Engineer: The target is an IraD/Gp25-like domain-containing protein from unclassified Candidatus Kentron, possibly just one domain of it.

Target sequence: MNAMSTAPPTGYDLSPNDWQPALDKGGVVEGVDDIDQCVRTILLTPKGADPHRPAFGSEIHDYVDWPPDRATPHLVRETVRALRAWEPRISEVDVVISHTMGHVTATIRWVPKGDVAARDTDVRLSQ

Starting nanobody, numbered sequentially along the chain: QVQLQESGGGLVQPGGSLRLSCAASGTSTLKPRMGWYRQAPGKERELVASIISGVYTEYAESVEGRFTISRDNVKNTLYLQMNSLKPEDTAMYYCRDGFSTSWGQGTQVTVSS

Modelled complex:
């Protein structure tokens, strides 16, 4: 997959070569920030929304408006499926879905492959 | 702090079954992210099965269809039902709650004729 080398710049003009030198310069910290951003992007992109990769993204948007008790198992499943399909650099993963104040938020706890330290990524799934 | 005790291992013939248990002690409950891991001699520890967010299960490709992870929140116990065991499943098996960095002593599973 080489979409970042061929994709137009987003508001954050990153290229594949930039993240590779950043790993050399700061190593784990900059690689971790790249993974964090990819987790956010995978979950917030509905499948079909990226015309270059119509299978990219997640199906969580099908369930965010369901009643909380019914939504949570589907939100967890689709989150894990999307991350396993599109973010191969993580090993351990857990997902906590919160339905508070009329918002749906996913907290993704993950460990980079080859590391033991966990990171958290909070993603607002609704509104 | 939760203490985990693995049990249920043993010697079994190929094709046999075992059920591993992981009992949490103290006043704490099992964490929503629980997993079973194994380590064969000379190999690195590998994930065998996990429960994510208390409800979603994942399995290593090598055990899918043969092993079933489950939990009993009343007994505060995690299980691994292992069917159709193969010699390649021989390993020390460990359970781990959440993202803990510590490991228990494990329970040995040996599959041999």
């Amino acid at each position: 997959m080489n979409a970042m080398s061929t994709a137009p710049p987003t508001g954050y003009d990153l290229s594949p070569n930039d993240w590779q030198p950043a790993l050399d310069k700061g190593g784990v910290v900059e690689g971790v920030d790249d993974i964090d951003q990819c987790v956010r992007t995978i979950l917030l992109t509905p499948k079909g929304a990226d015309p270059h990769r119509p299978a990219f993204g997640s199906e969580i948007h099908d369930y965010v408006d369901w009643p909380p008790d019914r939504a949570t198992p589907h939100l967890v499943r689709e989150t894990v499926r999307a991350l396993r399909a599109w973010e191969p650099r993580i090993s351990e993963v857990d997902v906590v879905i919160s339905h508070t104040m009329g918002h749906v938020t996913a907290t993704i706890r993950w460990v980079p492959k080859g590391d033991v330290a966990a990171r958290d990524t909070d993603v607002r799934l609704s509104q | 702090q939760v203490q985990l005790q693995e049990s249920g291992g043993g010697l079994v013939q190929p094709g046999g079954s075992l059920r591993l248990s992981c009992a949490a002690s103290g006043t704490s409950t099992l964490k929503p992210r629980m997993g079973w891991y194994r380590q064969a001699p000379g190999k690195e520890r590998e994930l065998v099965a996990s429960i994510i967010s208390g409800v979603y299960t994942e399995y290593a490709e090598s055990v899918e269809g043969r092993f079933t992870i489950s939990r009993d929140n009343v007994k505060n116990t995690l299980y691994l039902q292992m069917n159709s065991l193969k010699p390649e499943d021989t390993a020390m098996y460990y359970c781990r709650d959440g993202f803990s960095t510590s490991w228990g002593q494990g329970t040995q599973v040996t599959v041999s004729s």

Analyst: All the structures and effects on binding here are computed by a model, not measured.

Engineer: In the nanobody's CDR2, Glu58 forms a salt bridge with the target's Arg84. What does Glu58Trp do?

Analyst: It is predicted to be severely damaging, and the model finds no reliable way to place the mutant. Tryptophan is bulky and uncharged, so it probably cannot replace the pairing with that arginine. The starting design remains the current lead.

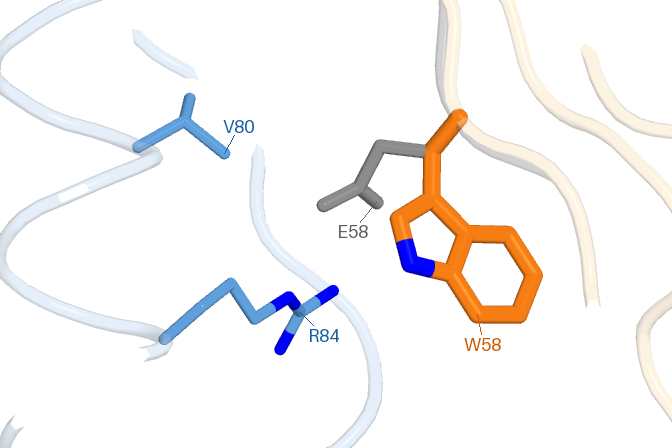
Glu58Trp overlaid on the earlier pose near the target's Val80 and Arg84, with the old side chain gray, the new one orange and target residues blue. Here and below, any dashes link polar atoms that lie close in one sampled model; the description keeps to bonds found in a majority of the models.

Engineer: How about Pro32Arg with Ile52Pro? Pro32 in CDR1 only grazes the target's Asp94, while Ile52 in CDR2 rests against its Val80, Val93 and Asp94.

Analyst: The pair is predicted to be damaging, with no dependable binding pose. Proline at 52 could reduce hydrophobic contact and distort the backbone, but the two mutations cannot be judged separately.

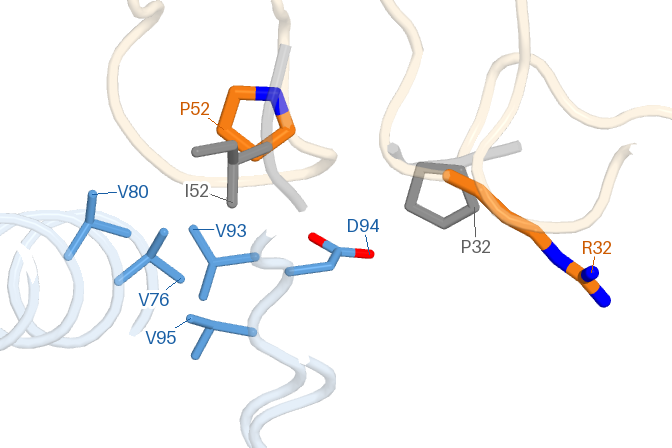
Pro32Arg and Ile52Pro overlaid on the earlier pose near the target's Val80, Val93 and Asp94.

Engineer: And Pro32Val with Phe99Trp? Pro32 has that light contact with Asp94, and Phe99 in CDR3 lies across the target's Glu92, Val93, Asp94, Arg109, Val111 and Ala118.

Analyst: This mutant is predicted to be highly damaging, and its placement is uncertain. The larger ring may not fit among so many neighbors, though the valine could also be responsible.

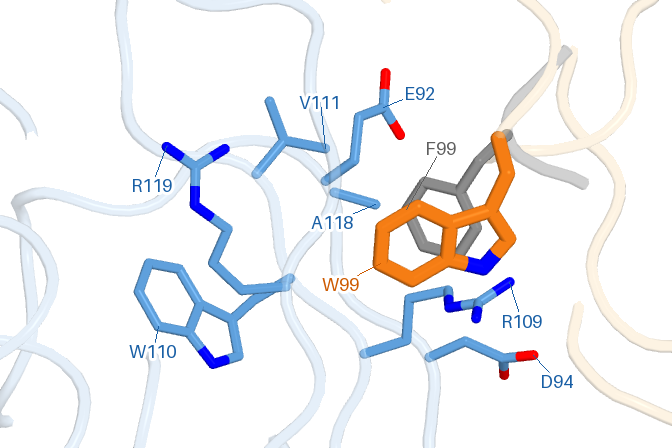
Phe99Trp overlaid on the earlier pose among the target's Glu92, Asp94, Arg109, Val111 and Ala118.

Engineer: What about Pro32Ser with Val55Leu? Pro32 again just brushes Asp94, and Val55 in CDR2 has no consistent contact with the target.

Analyst: Together they are predicted to be advantageous, and this mutant becomes the current lead. Ser32 hydrogen bonds to Asp94 on a target strand, and Leu55 reaches Val76 on a target helix. A hydroxyl suits a carboxylate, and leucine's extra length plausibly closes a hydrophobic gap, so either or both may contribute.

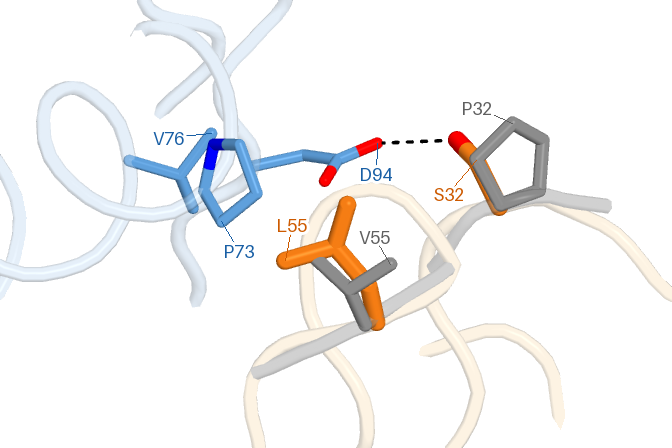
Pro32Ser and Val55Leu with the target's Pro73, Val76 and Asp94.

Engineer: With the nanobody's Leu55 now against the target's Val76, what happens with Leu55Gly?

Analyst: The mutation is predicted to be very damaging, leaving no trustworthy pose. Glycine removes the hydrophobic side chain and may loosen the loop. That suggests position 55 matters, but it does not show how much leucine adds over valine.

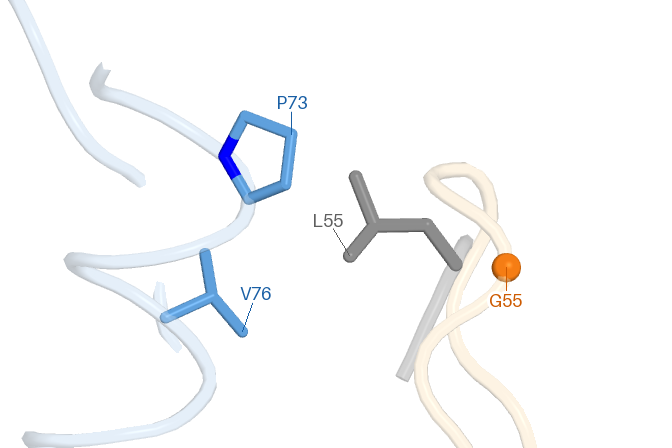
Leu55Gly overlaid on the earlier pose near the target's Pro73 and Val76.

Engineer: Its CDR2 neighbor Tyr56 leans on Arg77 and Val80 in the target helix. How does Tyr56Glu fare?

Analyst: It is predicted to be severely damaging, and no convincing complex emerges. An acid might seem a natural partner for arginine, but an aromatic ring can cover both valine and the long arginine side chain. That broad contact appears to be worth more here than a charge.

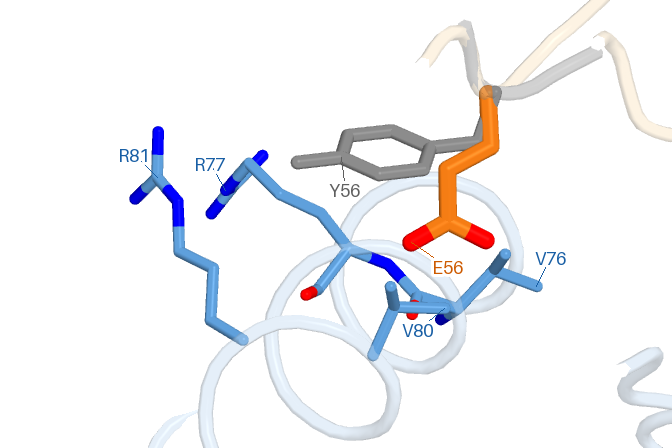
Tyr56Glu overlaid on the earlier pose near the target's Arg77, Val80 and Arg81.

Engineer: In the current lead, Glu58 touches the target's Val80 as well as pairing with its Arg84. What does Glu58Gln do?

Analyst: Even this is predicted to be highly damaging, with the nanobody's position unresolved. Glutamine keeps nearly the same shape and can still hydrogen bond, so the likely loss is the negative charge facing Arg84. The tryptophan result fits that reading too.

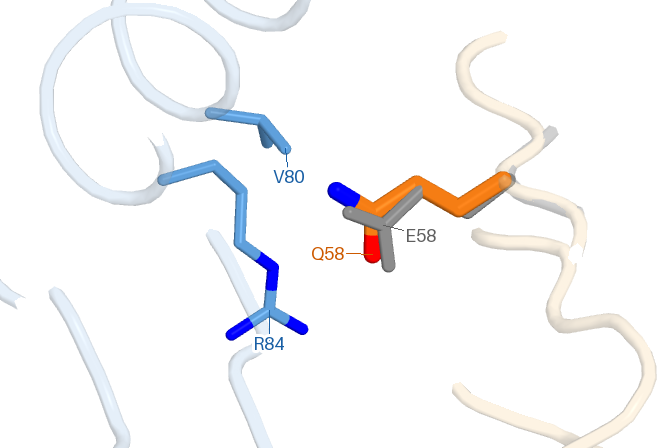
Glu58Gln overlaid on the earlier pose near the target's Val80 and Arg84.

Engineer: Arg33 in CDR1 makes a salt bridge to the target's Glu92, hydrogen bonds to its Val93 backbone and contacts its Asp94. What comes of Arg33Phe?

Analyst: It is predicted to be advantageous and joins the current lead. Phe33 lies against Glu92 and Asp94, giving up both the salt bridge and that hydrogen bond. The contacts alone do not explain the gain. Perhaps a rigid ring covers the strand better, while the arginine was partly redundant: in the starting design, the nanobody's Arg96 and Tyr37 also engage Glu92.

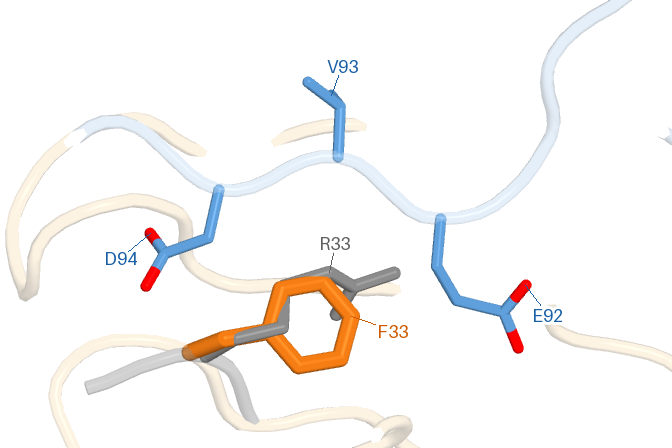
Arg33Phe with the target's Glu92, Val93 and Asp94.

Engineer: Consider Glu58Ile with Phe99Gly. Glu58 meets the target's Val80 and Arg84, and Phe99 covers its Glu92, Asp94, Arg109, Val111 and Ala118.

Analyst: The combination is predicted to be severely damaging, and the model cannot settle on a pose. It removes both a salt bridge and a well-surrounded ring. Losing the charge at 58 may be enough, given the earlier mutants, so this says little about Phe99 alone.

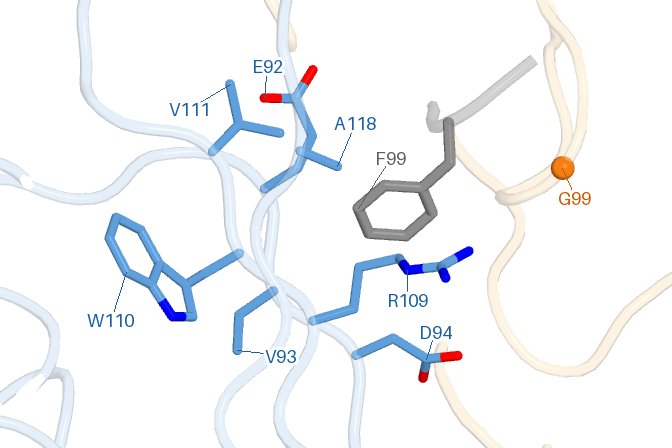
Phe99Gly overlaid on the earlier pose among the target's Glu92, Asp94, Arg109, Val111 and Ala118.

Engineer: Ser53 in CDR2 touches the target's Val76, hydrogen bonds to Asp94 through its own backbone, and bonds to the target's Val95 backbone. What about Ser53Arg?

Analyst: That is predicted to be very damaging, with no credible placement. Position 53 sits close against the target's main chain, where there is probably too little room for arginine.

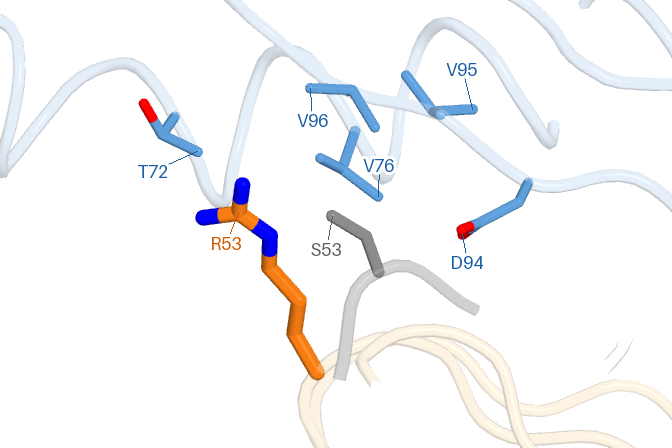
Ser53Arg overlaid on the earlier pose near the target's Val76, Asp94 and Val95.

Engineer: And Ser32His with Phe33Asp? In the current lead, Ser32 hydrogen bonds to the target's Asp94, and Phe33 rests on its Glu92 and Asp94.

Analyst: The pair is predicted to be highly damaging and gives no reliable pose. Aspartate would face two target acids, so repulsion is a plausible cause. Histidine also displaces the serine hydroxyl, and its share is unknown.

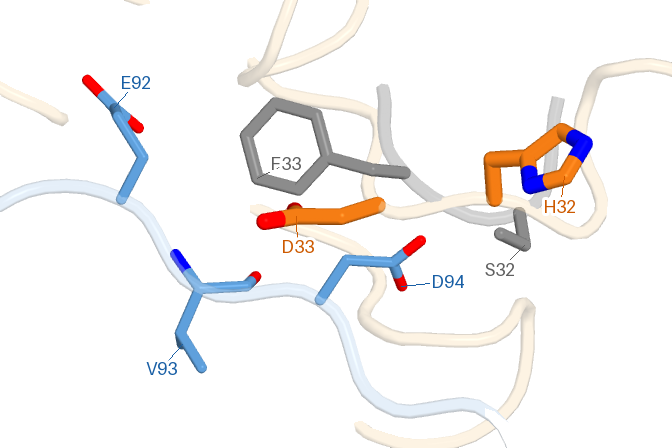
Ser32His and Phe33Asp with the target's Glu92, Val93 and Asp94.

Engineer: How does Ile52Leu with Gly98Asn do? Ile52 nestles against the target's Val80, Val93, Asp94 and Val95, while Gly98 in CDR3 hardly reaches its Glu92.

Analyst: This mutant is predicted to be severely damaging, its binding position left uncertain. Leucine branches differently from isoleucine, and asparagine could strain a loop that relies on glycine's flexibility. This pair cannot tell those explanations apart.

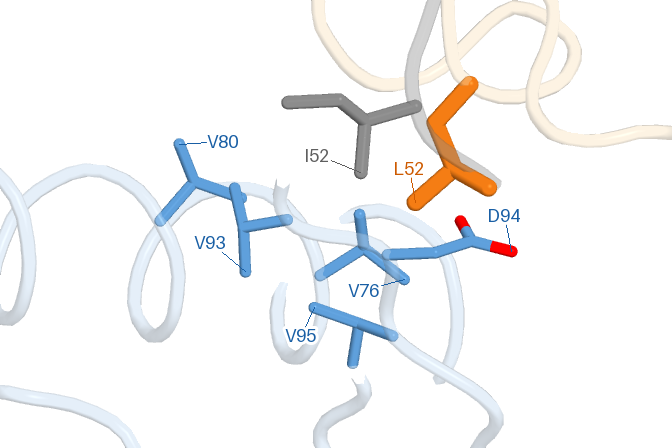
Ile52Leu overlaid on the earlier pose near the target's Val80, Val93, Asp94 and Val95.

Engineer: What does Ser32Glu do alone, replacing the serine that hydrogen bonds to the target's Asp94?

Analyst: It is predicted to be damaging, and the nanobody adopts a different pose. Glu32 lies against Asp94 and hydrogen bonds to it through its backbone, but this brings two negative charges close together. Their repulsion likely makes it a poorer partner than serine.

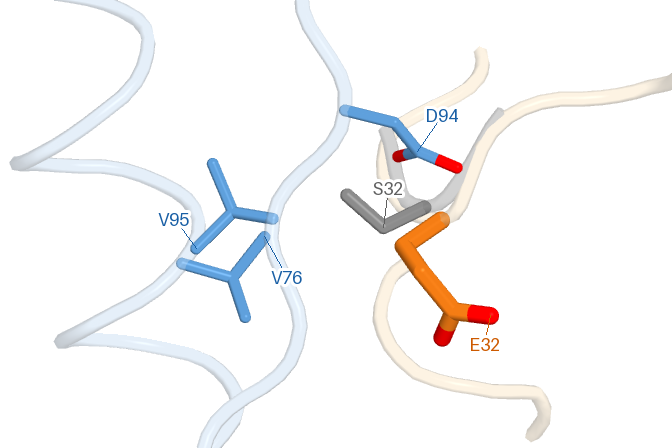
Ser32Glu near the target's Val76, Asp94 and Val95, with the earlier binder overlaid on the new pose.

Engineer: And Ser53Gly? That serine contacts the target's Val76 and hydrogen bonds with its Asp94 and Val95.

Analyst: The mutation is predicted to be advantageous, so it is carried into the current lead. Gly53 keeps the backbone hydrogen bond to Asp94 and loses the other two contacts. Fewer contacts do not explain an improvement, but without a side chain the loop may settle more comfortably against the strand. That would agree with the arginine result.

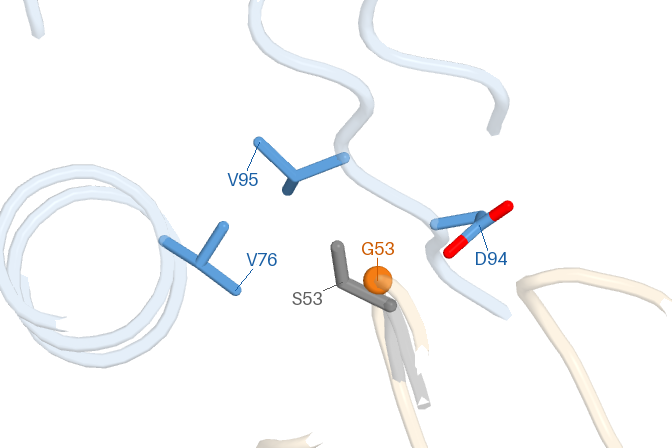
Ser53Gly with the target's Val76, Asp94 and Val95.

Engineer: From there, what does Gly53Asp do to the position whose backbone bonds to the target's Asp94?

Analyst: It is predicted to be damaging. The pose changes, the hydrogen bond disappears, and Asp53 only skims the target's Thr72, Val76 and Val95. Added bulk and a negative charge near Asp94 could both push the loop out of place.

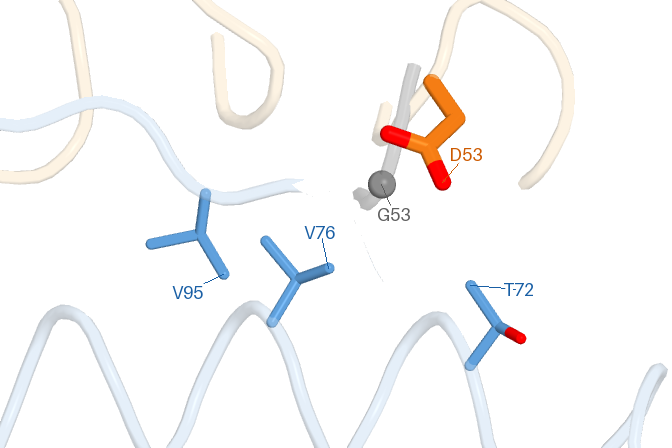
Gly53Asp near the target's Thr72, Val76 and Val95, with the earlier binder overlaid on the new pose.

Engineer: What about Ser32Asn with Phe33Glu? Ser32 bonds to the target's Asp94. Phe33 now covers its Glu92, Val93 and Asp94, with a backbone hydrogen bond to Asp94 too.

Analyst: The two are predicted to be severely damaging. In a different pose, Asn32 touches the target's Glu92 and bonds to the backbone of its Ser91 and Val93, while Glu33 forms salt bridges with its Arg81 and Arg84. The acid may be drawn from the acidic strand toward the basic helix, though neither mutation is isolated. New salt bridges need not mean a better interface.

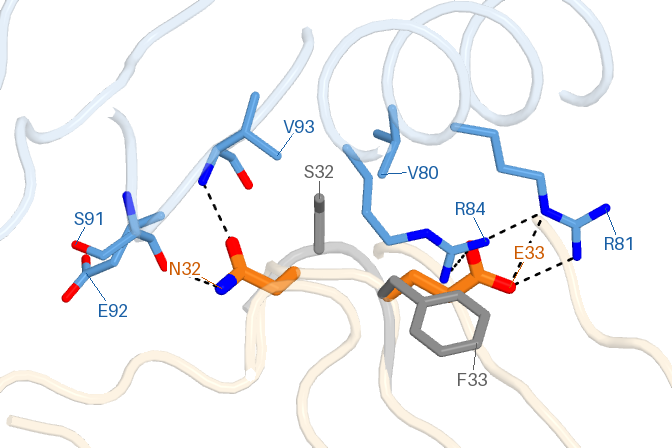
Ser32Asn and Phe33Glu near the target's Arg81, Arg84, Glu92 and Val93, with the earlier binder overlaid on the new pose.

Engineer: How does Ile52Leu fare by itself? Ile52 still sits against the target's Val80, Val93, Asp94 and Val95.

Analyst: Alone, it is predicted to be highly damaging, with no dependable pose. It could therefore account for the earlier result with Gly98Asn. Leucine has the same size and similar hydrophobicity, so this spot between helix and strand seems to need isoleucine's particular shape.

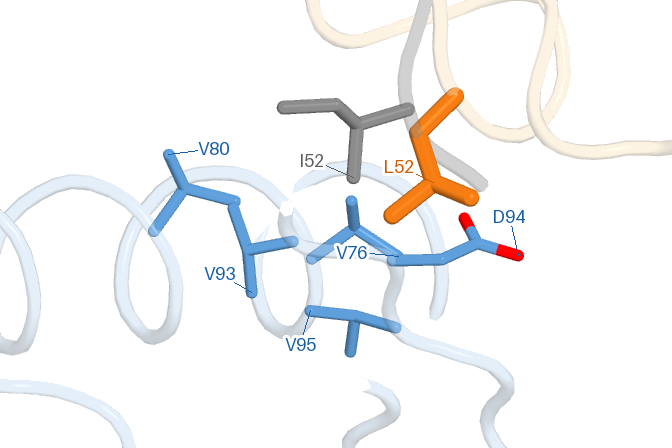
Ile52Leu overlaid on the earlier pose near the target's Val80, Val93, Asp94 and Val95.

Engineer: And Ser32Asn with Gly53Ile? Both Ser32 and the Gly53 backbone hydrogen bond to the target's Asp94.

Analyst: That pair is predicted to be very damaging, and the pose shifts. Asn32 contacts the target's Asp94 and hydrogen bonds with it and the Val95 backbone. Ile53 meets the target's Val76 but loses the bond to Asp94. Crowding at 53 would fit the other mutants there, although asparagine may contribute.

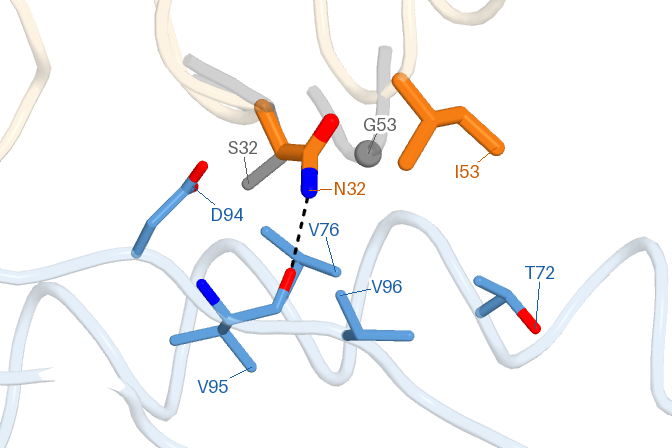
Ser32Asn and Gly53Ile near the target's Val76, Asp94 and Val95, with the earlier binder overlaid on the new pose.

Engineer: Which design comes out best overall?

Analyst: The one carrying Pro32Ser, Arg33Phe, Ser53Gly and Val55Leu. It is predicted to be far better than the starting nanobody, with a confidently modelled interface.

Its sequence: QVQLQESGGGLVQPGGSLRLSCAASGTSTLKSFMGWYRQAPGKERELVASIIGGLYTEYAESVEGRFTISRDNVKNTLYLQMNSLKPEDTAMYYCRDGFSTSWGQGTQVTVSS

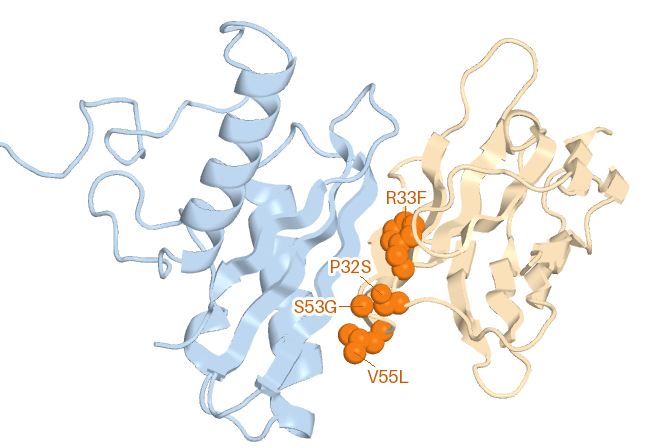
The whole final complex, with the target pale blue, the nanobody pale orange and side chains that differ from the start as orange spheres.

Engineer: So what does this target want from a binder?

Analyst: The predictions favor gripping its helix and the neighboring strand together. Along the helix, they favor hydrophobic Leu55 on the target's Pro73 and Val76, aromatic Tyr56 on Arg77 and Val80, and negatively charged Glu58 opposite Arg84. Between helix and strand, they favor the branched shape of Ile52.

On the strand, they favor small, neutral Ser32 and the backbone of Gly53 bonding to the target's Asp94, with the ring of Phe33 over Glu92, Val93 and Asp94. The nanobody's Phe99 extends the contact to the target's Arg109, Val111 and Ala118, though it is never mutated alone. Its Tyr37 and Arg96 hold the target's Glu92, but their importance is untested.

The predictions argue against acids at 32, 33 or 56, bulk at 53, stripping the side chain from 55, losing the charge at 58, and even the modest swap to leucine at 52.